# A minibinder for gamma-glutamylaminecyclotransferase

The binder covers a patch of gamma-glutamylaminecyclotransferase formed by a short, partly hydrophobic helix, a loop bearing a lysine, and a nearby cluster of aromatic and charged side chains. Nothing here rests on binding measurements: every structure and effect is predicted.

Target sequence: MAHIFVYGTLKRGQPNHKVMLDHSHGLAAFRGRGCTVESFPLVIAGEHNIPWLLYLPGKGHCVTGEIYEVDEQMLRFLDDFEDCPSMYQRTALQVQVLEWEGDGDPGDSVQCFVYTTATYAPEWLFLPYHESYDSEGPHGLRYNPRENR

Starting binder: PSEEEKQAFLERMREIFIERMRSGGFSVEEEKELIDMVEEYVDKFPGLREELIEQLRELRNSGEFRNYFPPENQN

The predicted pose of the binder on its target:
């Protein structure tokens, strides 16, 4: 079992959350909410308005998201879903715990896997940086699901 | 803040990007410095962010620099 932090379309109420609920992919259990201990740019980019966490620690914000515990099958599925390592890389980061619904006491922070990218178009550096992602947010950049491409 | 100052900044940014792309790209430190510089100007000049992003997309998509940048992500 591993902890994964999701900040984008996989979050509850976001367009791809159903992927986390499908047991044919493996097991994922919601554990809580958190934010990254270090700051990172969270941008919405590309023609499909995809949220990206740029691996540039020290820039942007401490990003809010959700913590899940996943089995090895789900982790392998998510790597494929995120086109890892080509599009995203799975990075281990410290996540400050804001709310916890799991068993036991997680402490102040938990190490989570997070999908980030270190390879991005240079103009992405100047996109607006978000603290949290909502596909229906005031930015007006609605996610274009894979089903509609 | 004036339109002339905004256009001068945009031209300077274009020149910096061209030079660095020809020299093999930016280091992480250079990327952070560019972010700081742009953030100082964005508050002063309405529309600067959008104009800068569009300018750099056009530069990235030009034939001269296409092989320097990775293909656009499709996830």
């Amino acid at each position: 079992m591993a902890h994964i932090f999701v900040y984008g379309t996989l979050k509850r109420g976001q367009p791809n959350h159903k992927v986390m609920l499908d047991h044919s992919h493996g097991l994922a259990a919601f554990r809580g909410r958190g934010c990254t201990v270090e700051s990172f740019p969270l941008v919405i980019a590309g023609e499909h308005n995809i949220p990206w966490l740029l691996y540039l620690p020290g820039k942007g914000h401490c990003v809010t998201g959700e913590i899940y515990e996943v089995d090895e099958q789900m982790l392998r599925f998510l790597d494929d879903f995120e086109d890892c390592p080509s599009m995203y890389q799975r990075t281990a980061l410290q996540v400050q715990v804001l709310e916890w619904e799991g068993d036991g006491d997680p402490g102040d922070s938990v190490q989570c896997f997070v999908y980030t990218t270190a390879t991005y178009a240079p103009e992405w550096l100047f996109l607006p940086y978000h603290e949290s992602y909502d596909s229906e947010g005031p930015h007006g950049l609605r996610y274009n699901p894979r089903e509609n491409r | 803040p004036s339109e002339e100052e905004k256009q001068a900044f945009l031209e300077r940014m274009r020149e910096i990007f061209i030079e660095r792309m020809r020299s093999g790209g930016f280091s992480v430190e250079e990327e952070k410095e560019l972010i700081d510089m742009v953030e100082e100007y964005v508050d002063k000049f309405p529309g600067l962010r959008e104009e800068l992003i569009e300018q750099l997309r056009e530069l990235r998509n030009s034939g001269e620099f296409r092989n320097y940048f990775p293909p656009e992500n499709q996830n």

The binder meets this surface with three helices and a C-terminal tail. Each step changes the binder and is compared with the working design, the best one so far.

## Helix 3 and the flanking contacts

Step 1. What does R to K at position 49, in helix 3, do?

Prediction: The design is predicted to bind better, and K49 is carried forward. Arginine hydrogen-bonds to the backbone of target F126 and touches P128, whereas lysine lies against F126. Binder P70 also gains target Y120, while binder L34 loses F126. These exchanges do not clearly explain the gain.

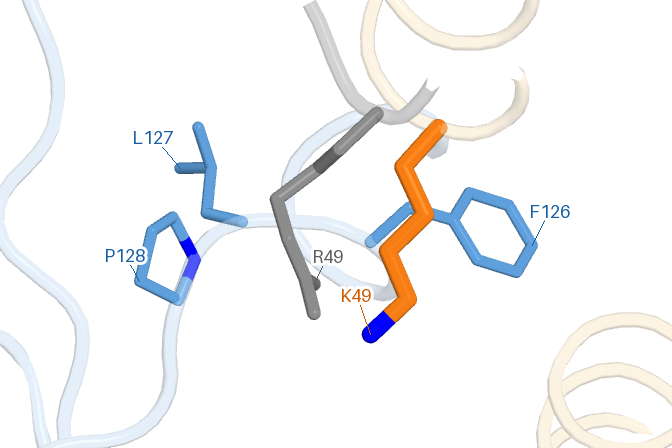
R to K at position 49 beside target F126, L127 and P128, with the old side chain gray, the new one orange and the target blue. Throughout, dashed lines are the polar contacts of just the one model drawn; the text goes by what most predictions agree on, which may be fewer bonds.

Step 2. What about K to Y at position 49, L to M at 52, F to M at 69 and P to V at 70?

Prediction: This set is predicted to bind worse and is dropped. Both helix 3 replacements still meet target F126. In the tail, M69 loses the phenylalanine's contact with target P122, and V70 trades T119 and Y120 for A121. Losing a ring against that proline may contribute.

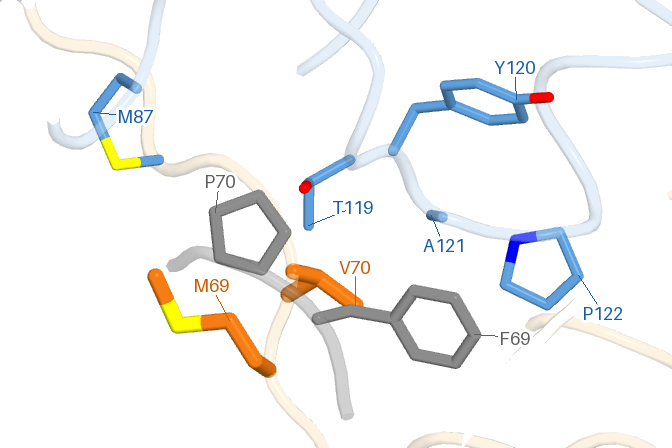
F to M at position 69 and P to V at 70, near target T119, Y120, A121 and P122.

Step 3. How do K to F at position 32, D to Q at 36, Q to I at 74 and N to M at 75 fare?

Prediction: Together they are predicted to bind worse, so none stays. Helix 2 loses its hydrogen bond to the backbone of target P57 and its salt bridge to K59. In the tail, M75 gives up asparagine's hydrogen bonds to target E82 and R146. Added hydrophobic packing apparently cannot repay these polar losses.

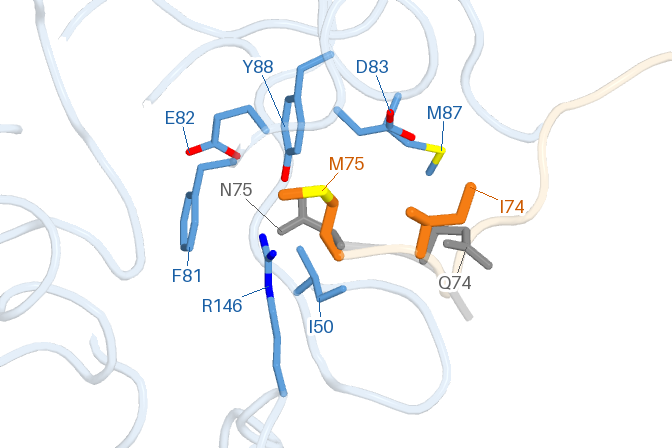
Q to I at position 74 and N to M at 75, near target E82, M87, Y88 and R146.

## The tail and helix 2

Step 4. What happens with N to R at position 75 alone?

Prediction: The design is predicted to bind about the same, and N75 stays. Asparagine hydrogen-bonds to target E82 and R146, while arginine only grazes I50 and R149. The contacts do not explain why this costs so little.

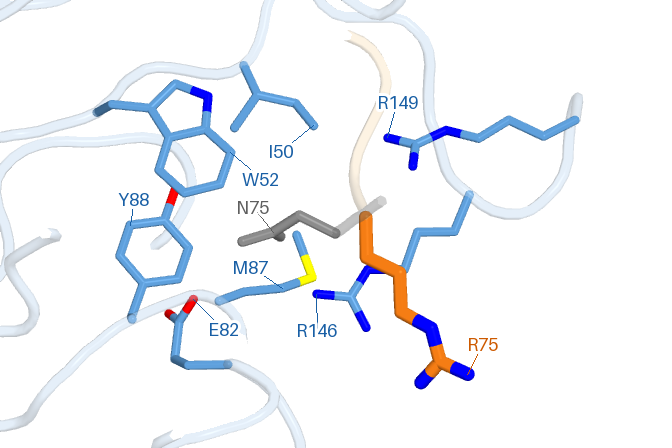
N to R at position 75, among target I50, E82, R146 and R149.

Step 5. And V to Q at position 28, E to L at 31, Q to G at 74 and N to R at 75?

Prediction: Predicted binding is essentially unchanged, and the set is not kept. In helix 2, Q28 adds a hydrogen bond to the backbone of target Y55, but L31 loses the one to Y120, so the two may offset each other. G74 makes only marginal contact, and R75 rests against target E82.

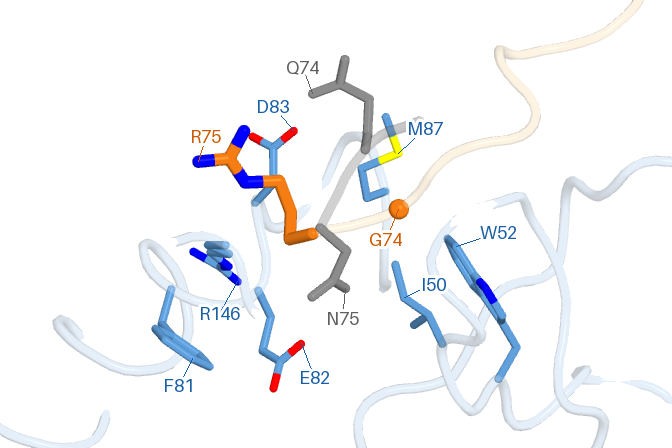
Q to G at position 74 and N to R at 75, near target I50, E82, M87 and R146.

Step 6. What follows from E to D at position 5, E to R at 31, N to P at 73 and N to R at 75?

Prediction: This variant is predicted to bind no better or worse, and is set aside. Position 5 stays off the interface, and R31 retains the hydrogen bond to target Y120. P73 settles against target W52, M87 and W124, while R75 forms a salt bridge with E82. The richer contacts bring no evident benefit.

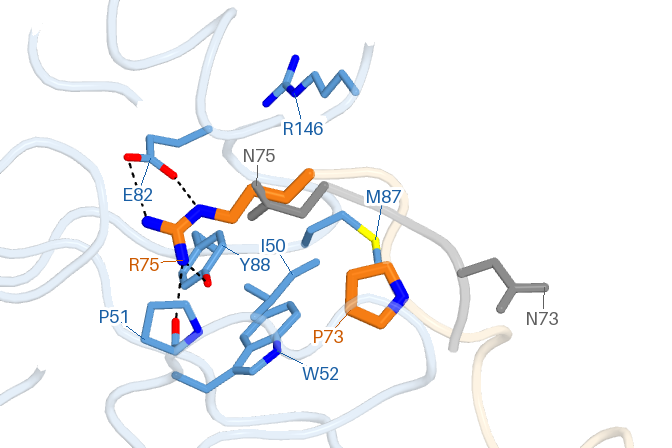
N to P at position 73 and N to R at 75, near target W52, E82, M87 and Y88.

Step 7. What of V to Q at position 28, G to P at 63, N to P at 73 and N to R at 75?

Prediction: The combination is predicted to bind better and becomes the working design. Q28 again bonds to the backbone of target Y55. Where asparagine hardly touched, P73 lies against target W52, M87 and Y88, and R75 pairs with E82 and hydrogen-bonds to Y7. P63 makes no steady contact but may stiffen the loop. The other changes have all appeared in neutral steps, so the gain may depend on the combination.

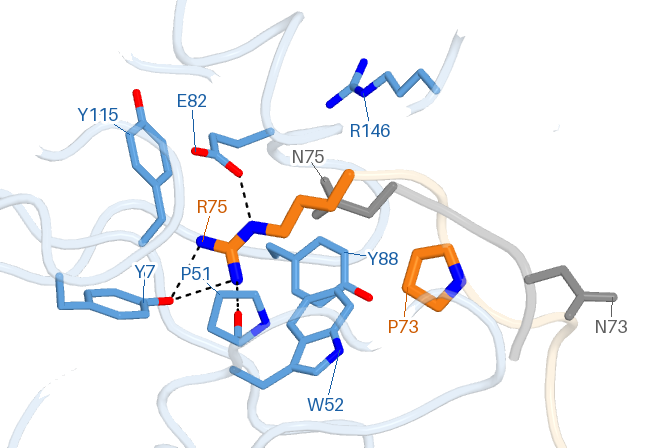
N to P at position 73 and N to R at 75, near target Y7, W52, E82 and Y88.

## Around the target's short helix

Step 8. What comes of M to Y at position 21, S to N at 23, V to A at 42 and E to D at 51?

Prediction: The result is predicted to bind better, and all four are kept. Only position 21, in helix 1, touches the target, meeting P122 before and after. Binder E72 shifts from target E47 to W124, although this brings it near the like-charged E123. Aromatic rings suit proline, but Y21 cannot be credited alone.

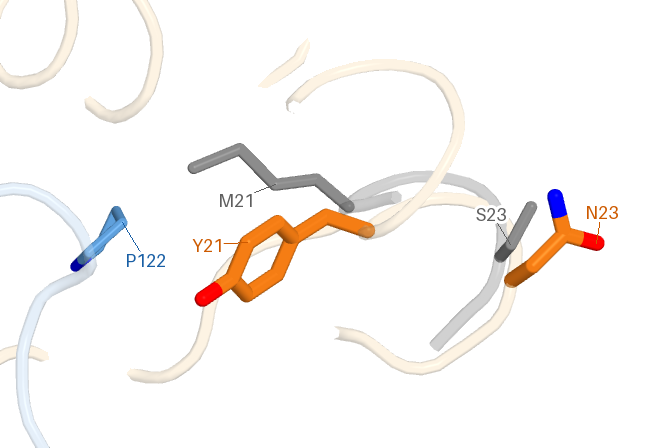
M to Y at position 21 and S to N at 23, with target P122.

Step 9. What does I to H at position 53, in helix 3, do?

Prediction: Histidine here is predicted to bind worse, so I53 stays. Isoleucine touches target E123, F126 and L127, whereas histidine loses F126. The salt bridge from binder R57 to E123 also goes. A polar ring probably fits this hydrophobic spot poorly.

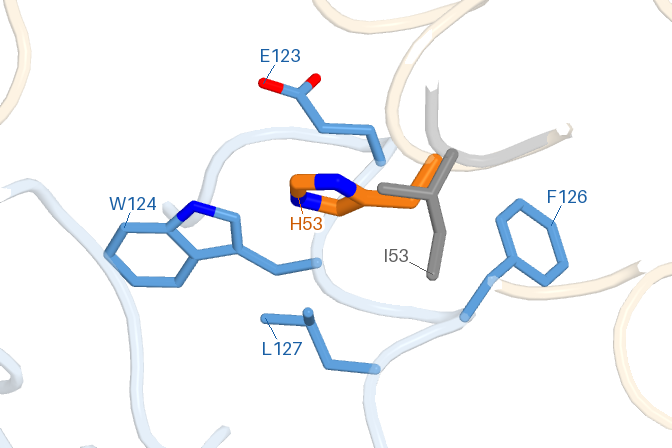
I to H at position 53, beside target E123, F126 and L127.

Step 10. How about K to R at position 32, R to N at 60, E to D at 72 and Q to M at 74?

Prediction: The variant is predicted to bind worse and is discarded. R32 preserves lysine's contacts, and M74 adds backbone hydrogen bonds. However, N60 reduces a salt bridge with target E123 to a hydrogen bond and loses A121 and P122. D72 leaves target W124 for the like-charged E47. Either loss could matter.

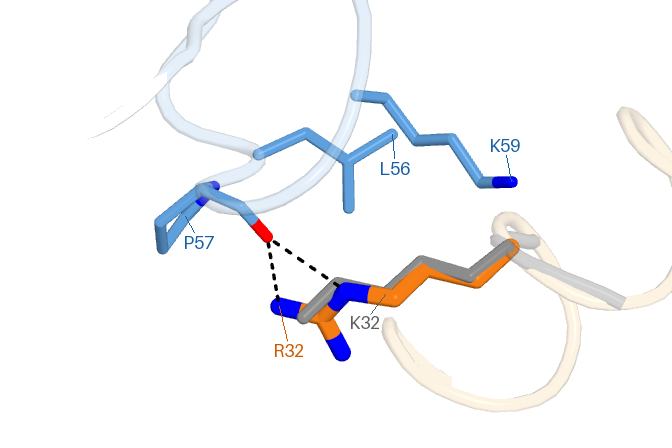
K to R at position 32, beside target L56, P57 and K59.

Step 11. What about L to F at position 34, D to Q at 36, I to H at 53 and E to W at 72?

Prediction: This design is also predicted to bind worse and is dropped. F34 gains contact with target F126, but H53 again loses it, echoing step 9. Q36 only hydrogen-bonds to target K59, though binder E39 takes over the salt bridge. W72 finds no steady partner.

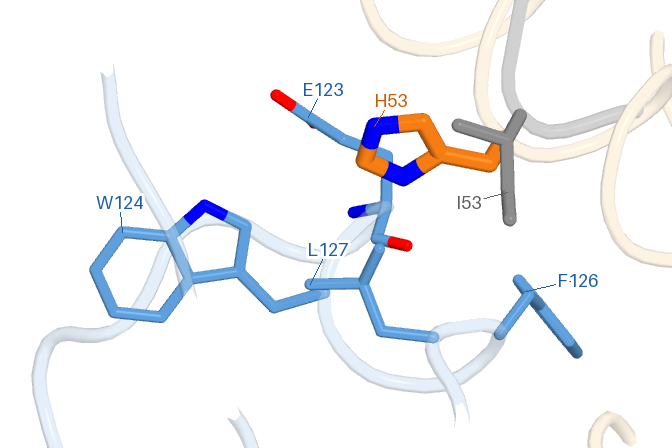
I to H at position 53, near target E123, W124, F126 and L127.

## Charged contacts and their neighbours

Step 12. How do K to V at position 32, D to L at 36, F to M at 69 and R to Q at 75 fare?

Prediction: They are predicted to bind worse and are not kept. V32 loses the bond to the backbone of target P57, while L36 and Q75 cannot form the salt bridges to K59 and E82. M69 still meets target P122. The lost polar pairings are a plausible cause.

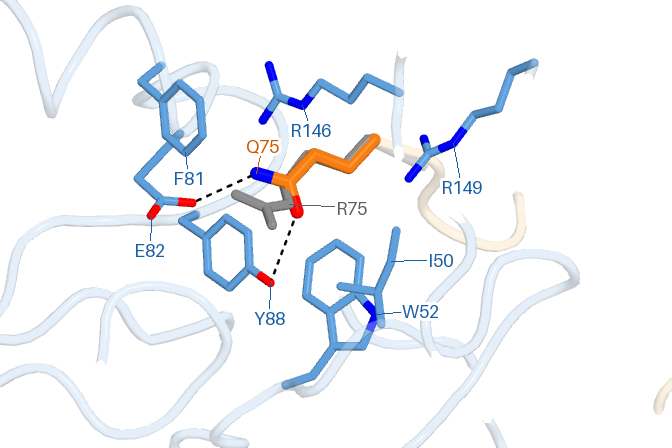
R to Q at position 75, among target I50, W52, E82 and Y88.

Step 13. And D to M at position 36, R to D at 57, P to S at 71 and R to K at 75?

Prediction: The set is predicted to bind worse, leaving the working design unchanged. The salt bridges to target K59, E123 and E82 vanish at positions 36, 57 and 75, and D57 probably repels E123. Position 71 had little contact to lose.

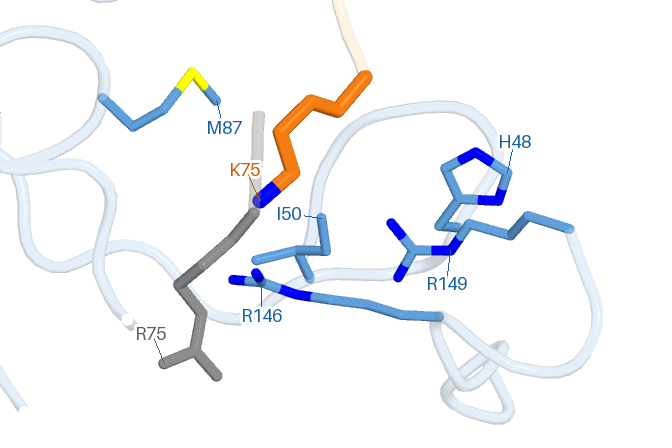
R to K at position 75 near target I50, M87 and R146, with the old binder laid onto the new pose.

Step 14. What does L to I at position 52, in helix 3, do?

Prediction: Isoleucine is predicted to bind about as well, and L52 stays. Both side chains rest on target F126, and their similar size and hydrophobicity may explain the tolerance.

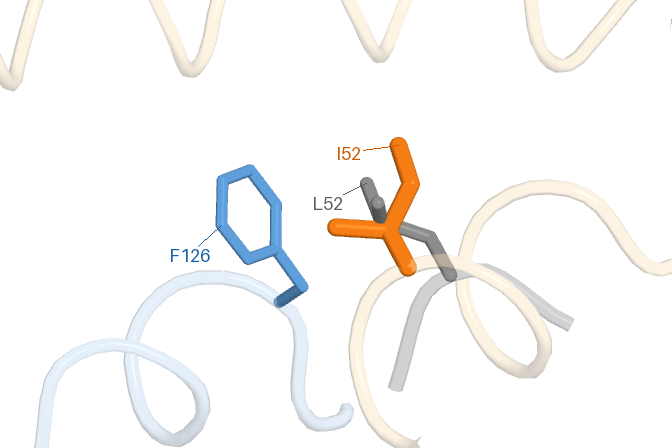
L to I at position 52, against target F126.

Step 15. What follows from Q to E at position 28, E to R at 31, K to R at 49 and R to N at 75?

Prediction: This combination is predicted to bind worse and is set aside. E28 loses the bond to the backbone of target Y55, and N75 replaces the E82 salt bridge with a hydrogen bond. R31 keeps target Y120. R49 only brushes F126, as lysine now does, though it undoes the gainful change of step 1.

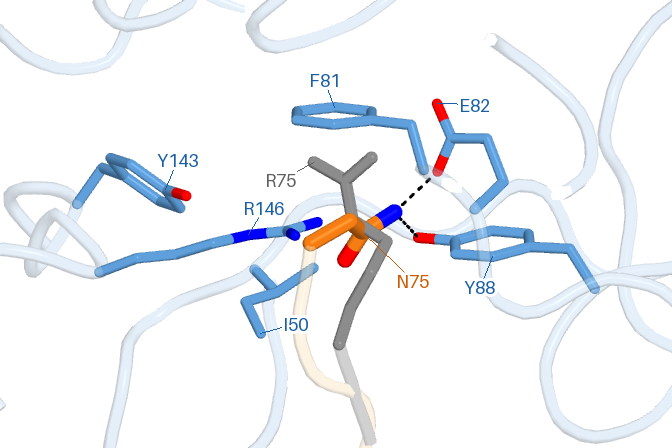
R to N at position 75 near target I50, E82 and Y88, with the old binder laid onto the new pose.

Step 16. What of E to W at position 31, R to K at 57, P to H at 71 and R to Y at 75?

Prediction: The design is predicted to bind worse, so none is kept. W31 gives up target Y120 and moves onto P122 and F126, perhaps displacing binder F17 and Y21, which lose their contacts there. K57 and Y75 lack the salt bridges to target E123 and E82. Position 71 remains peripheral.

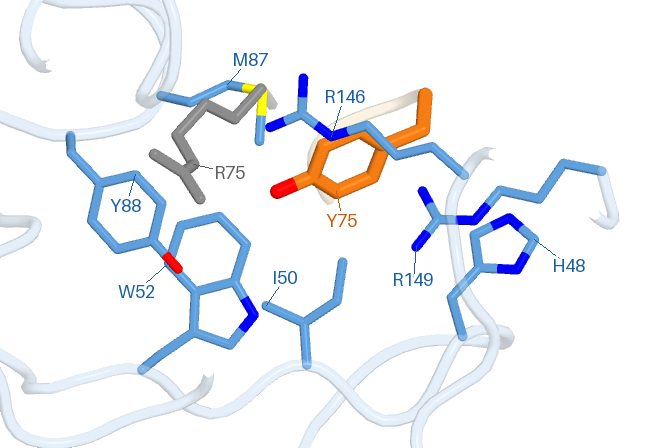
R to Y at position 75 near target I50, M87, R146 and R149, with the old binder laid onto the new pose.

Step 17. How about K to Y at position 32, D to E at 36, L to H at 56 and R to Q at 57?

Prediction: This variant is predicted to bind worse and is dropped. The helix 2 replacements preserve their contacts, including the salt bridge to target K59. Helix 3 is the likelier cause, since H56 loses target F126 and Q57 cannot pair its charge with E123, being neutral.

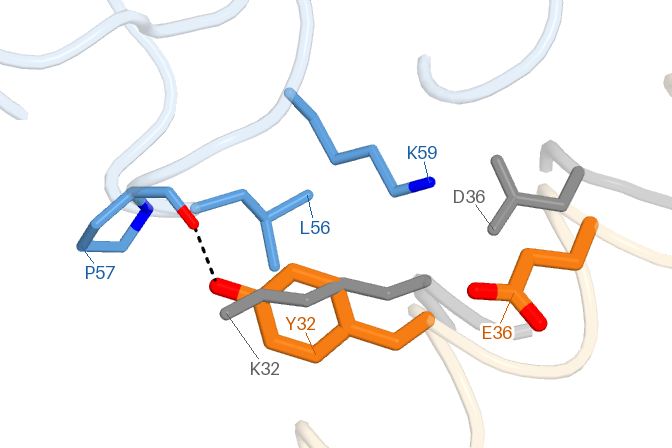
K to Y at position 32 and D to E at 36, beside target L56, P57 and K59.

Step 18. What comes of D to Q at position 36, I to L at 53, L to F at 56 and Q to R at 74?

Prediction: The set is predicted to bind far worse and is discarded. Q36 loses the salt bridge to target K59, and position 74 stays marginal. L53 and F56 keep their partners, yet binder R57 loses its bridge to target E123 and R60 leaves A121 and P122. The new shapes may unseat helix 3, though the contacts do not fully explain so large a drop.

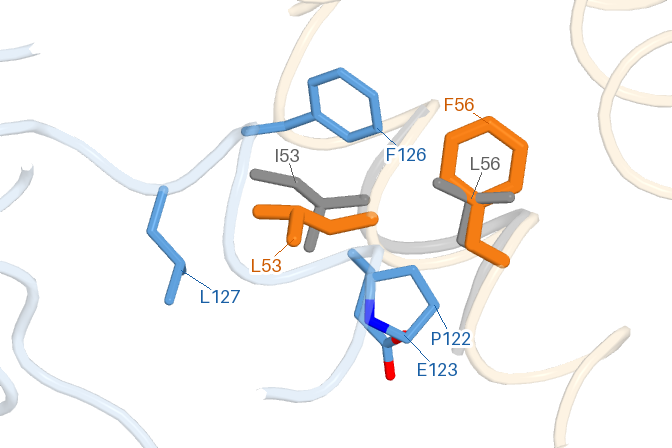
I to L at position 53 and L to F at 56, against target E123, F126 and L127.

## The whole interface

The best design combines the changes from steps 1, 7 and 8. It is predicted to bind far better than the start, with a confidently modelled interface.

Final binder: PSEEEKQAFLERMREIFIERYRNGGFSQEEEKELIDMVEEYADKFPGLKEDLIEQLRELRNSPEFRNYFPPEPQR

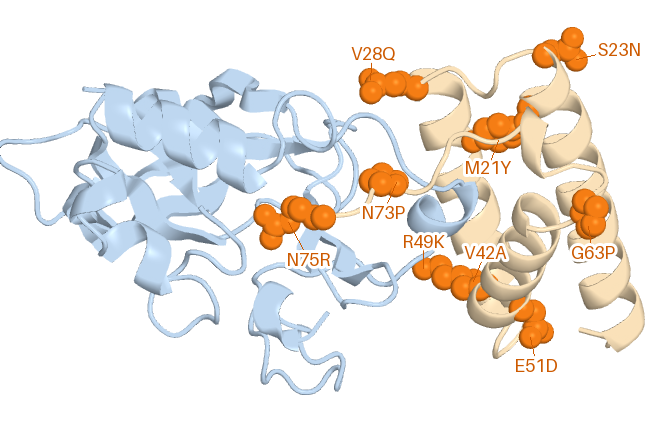
The final complex, with the target pale blue, the binder pale orange and side chains that differ from the start as orange spheres.

The predictions favor aliphatic side chains at binder positions 38, 52, 53 and 56 around target F126, with aromatic rings at 17, 21 and 69 against P122. Around these, they favor binder R57 and R60 facing target E123, and D36 facing K59. Binder Q28, E31 and K32 supply hydrogen bonds to target Y55, Y120 and P57, and lysine is preferred to arginine at 49. In the tail, P73 lies against target W52 and R75 pairs with E82, a pairing favored only alongside other changes.

The predictions argue against histidine at binder position 53. Less certainly, because those changes came in groups, they disfavor rings at 56, an acid at 57, and trading salt bridges for hydrophobic bulk.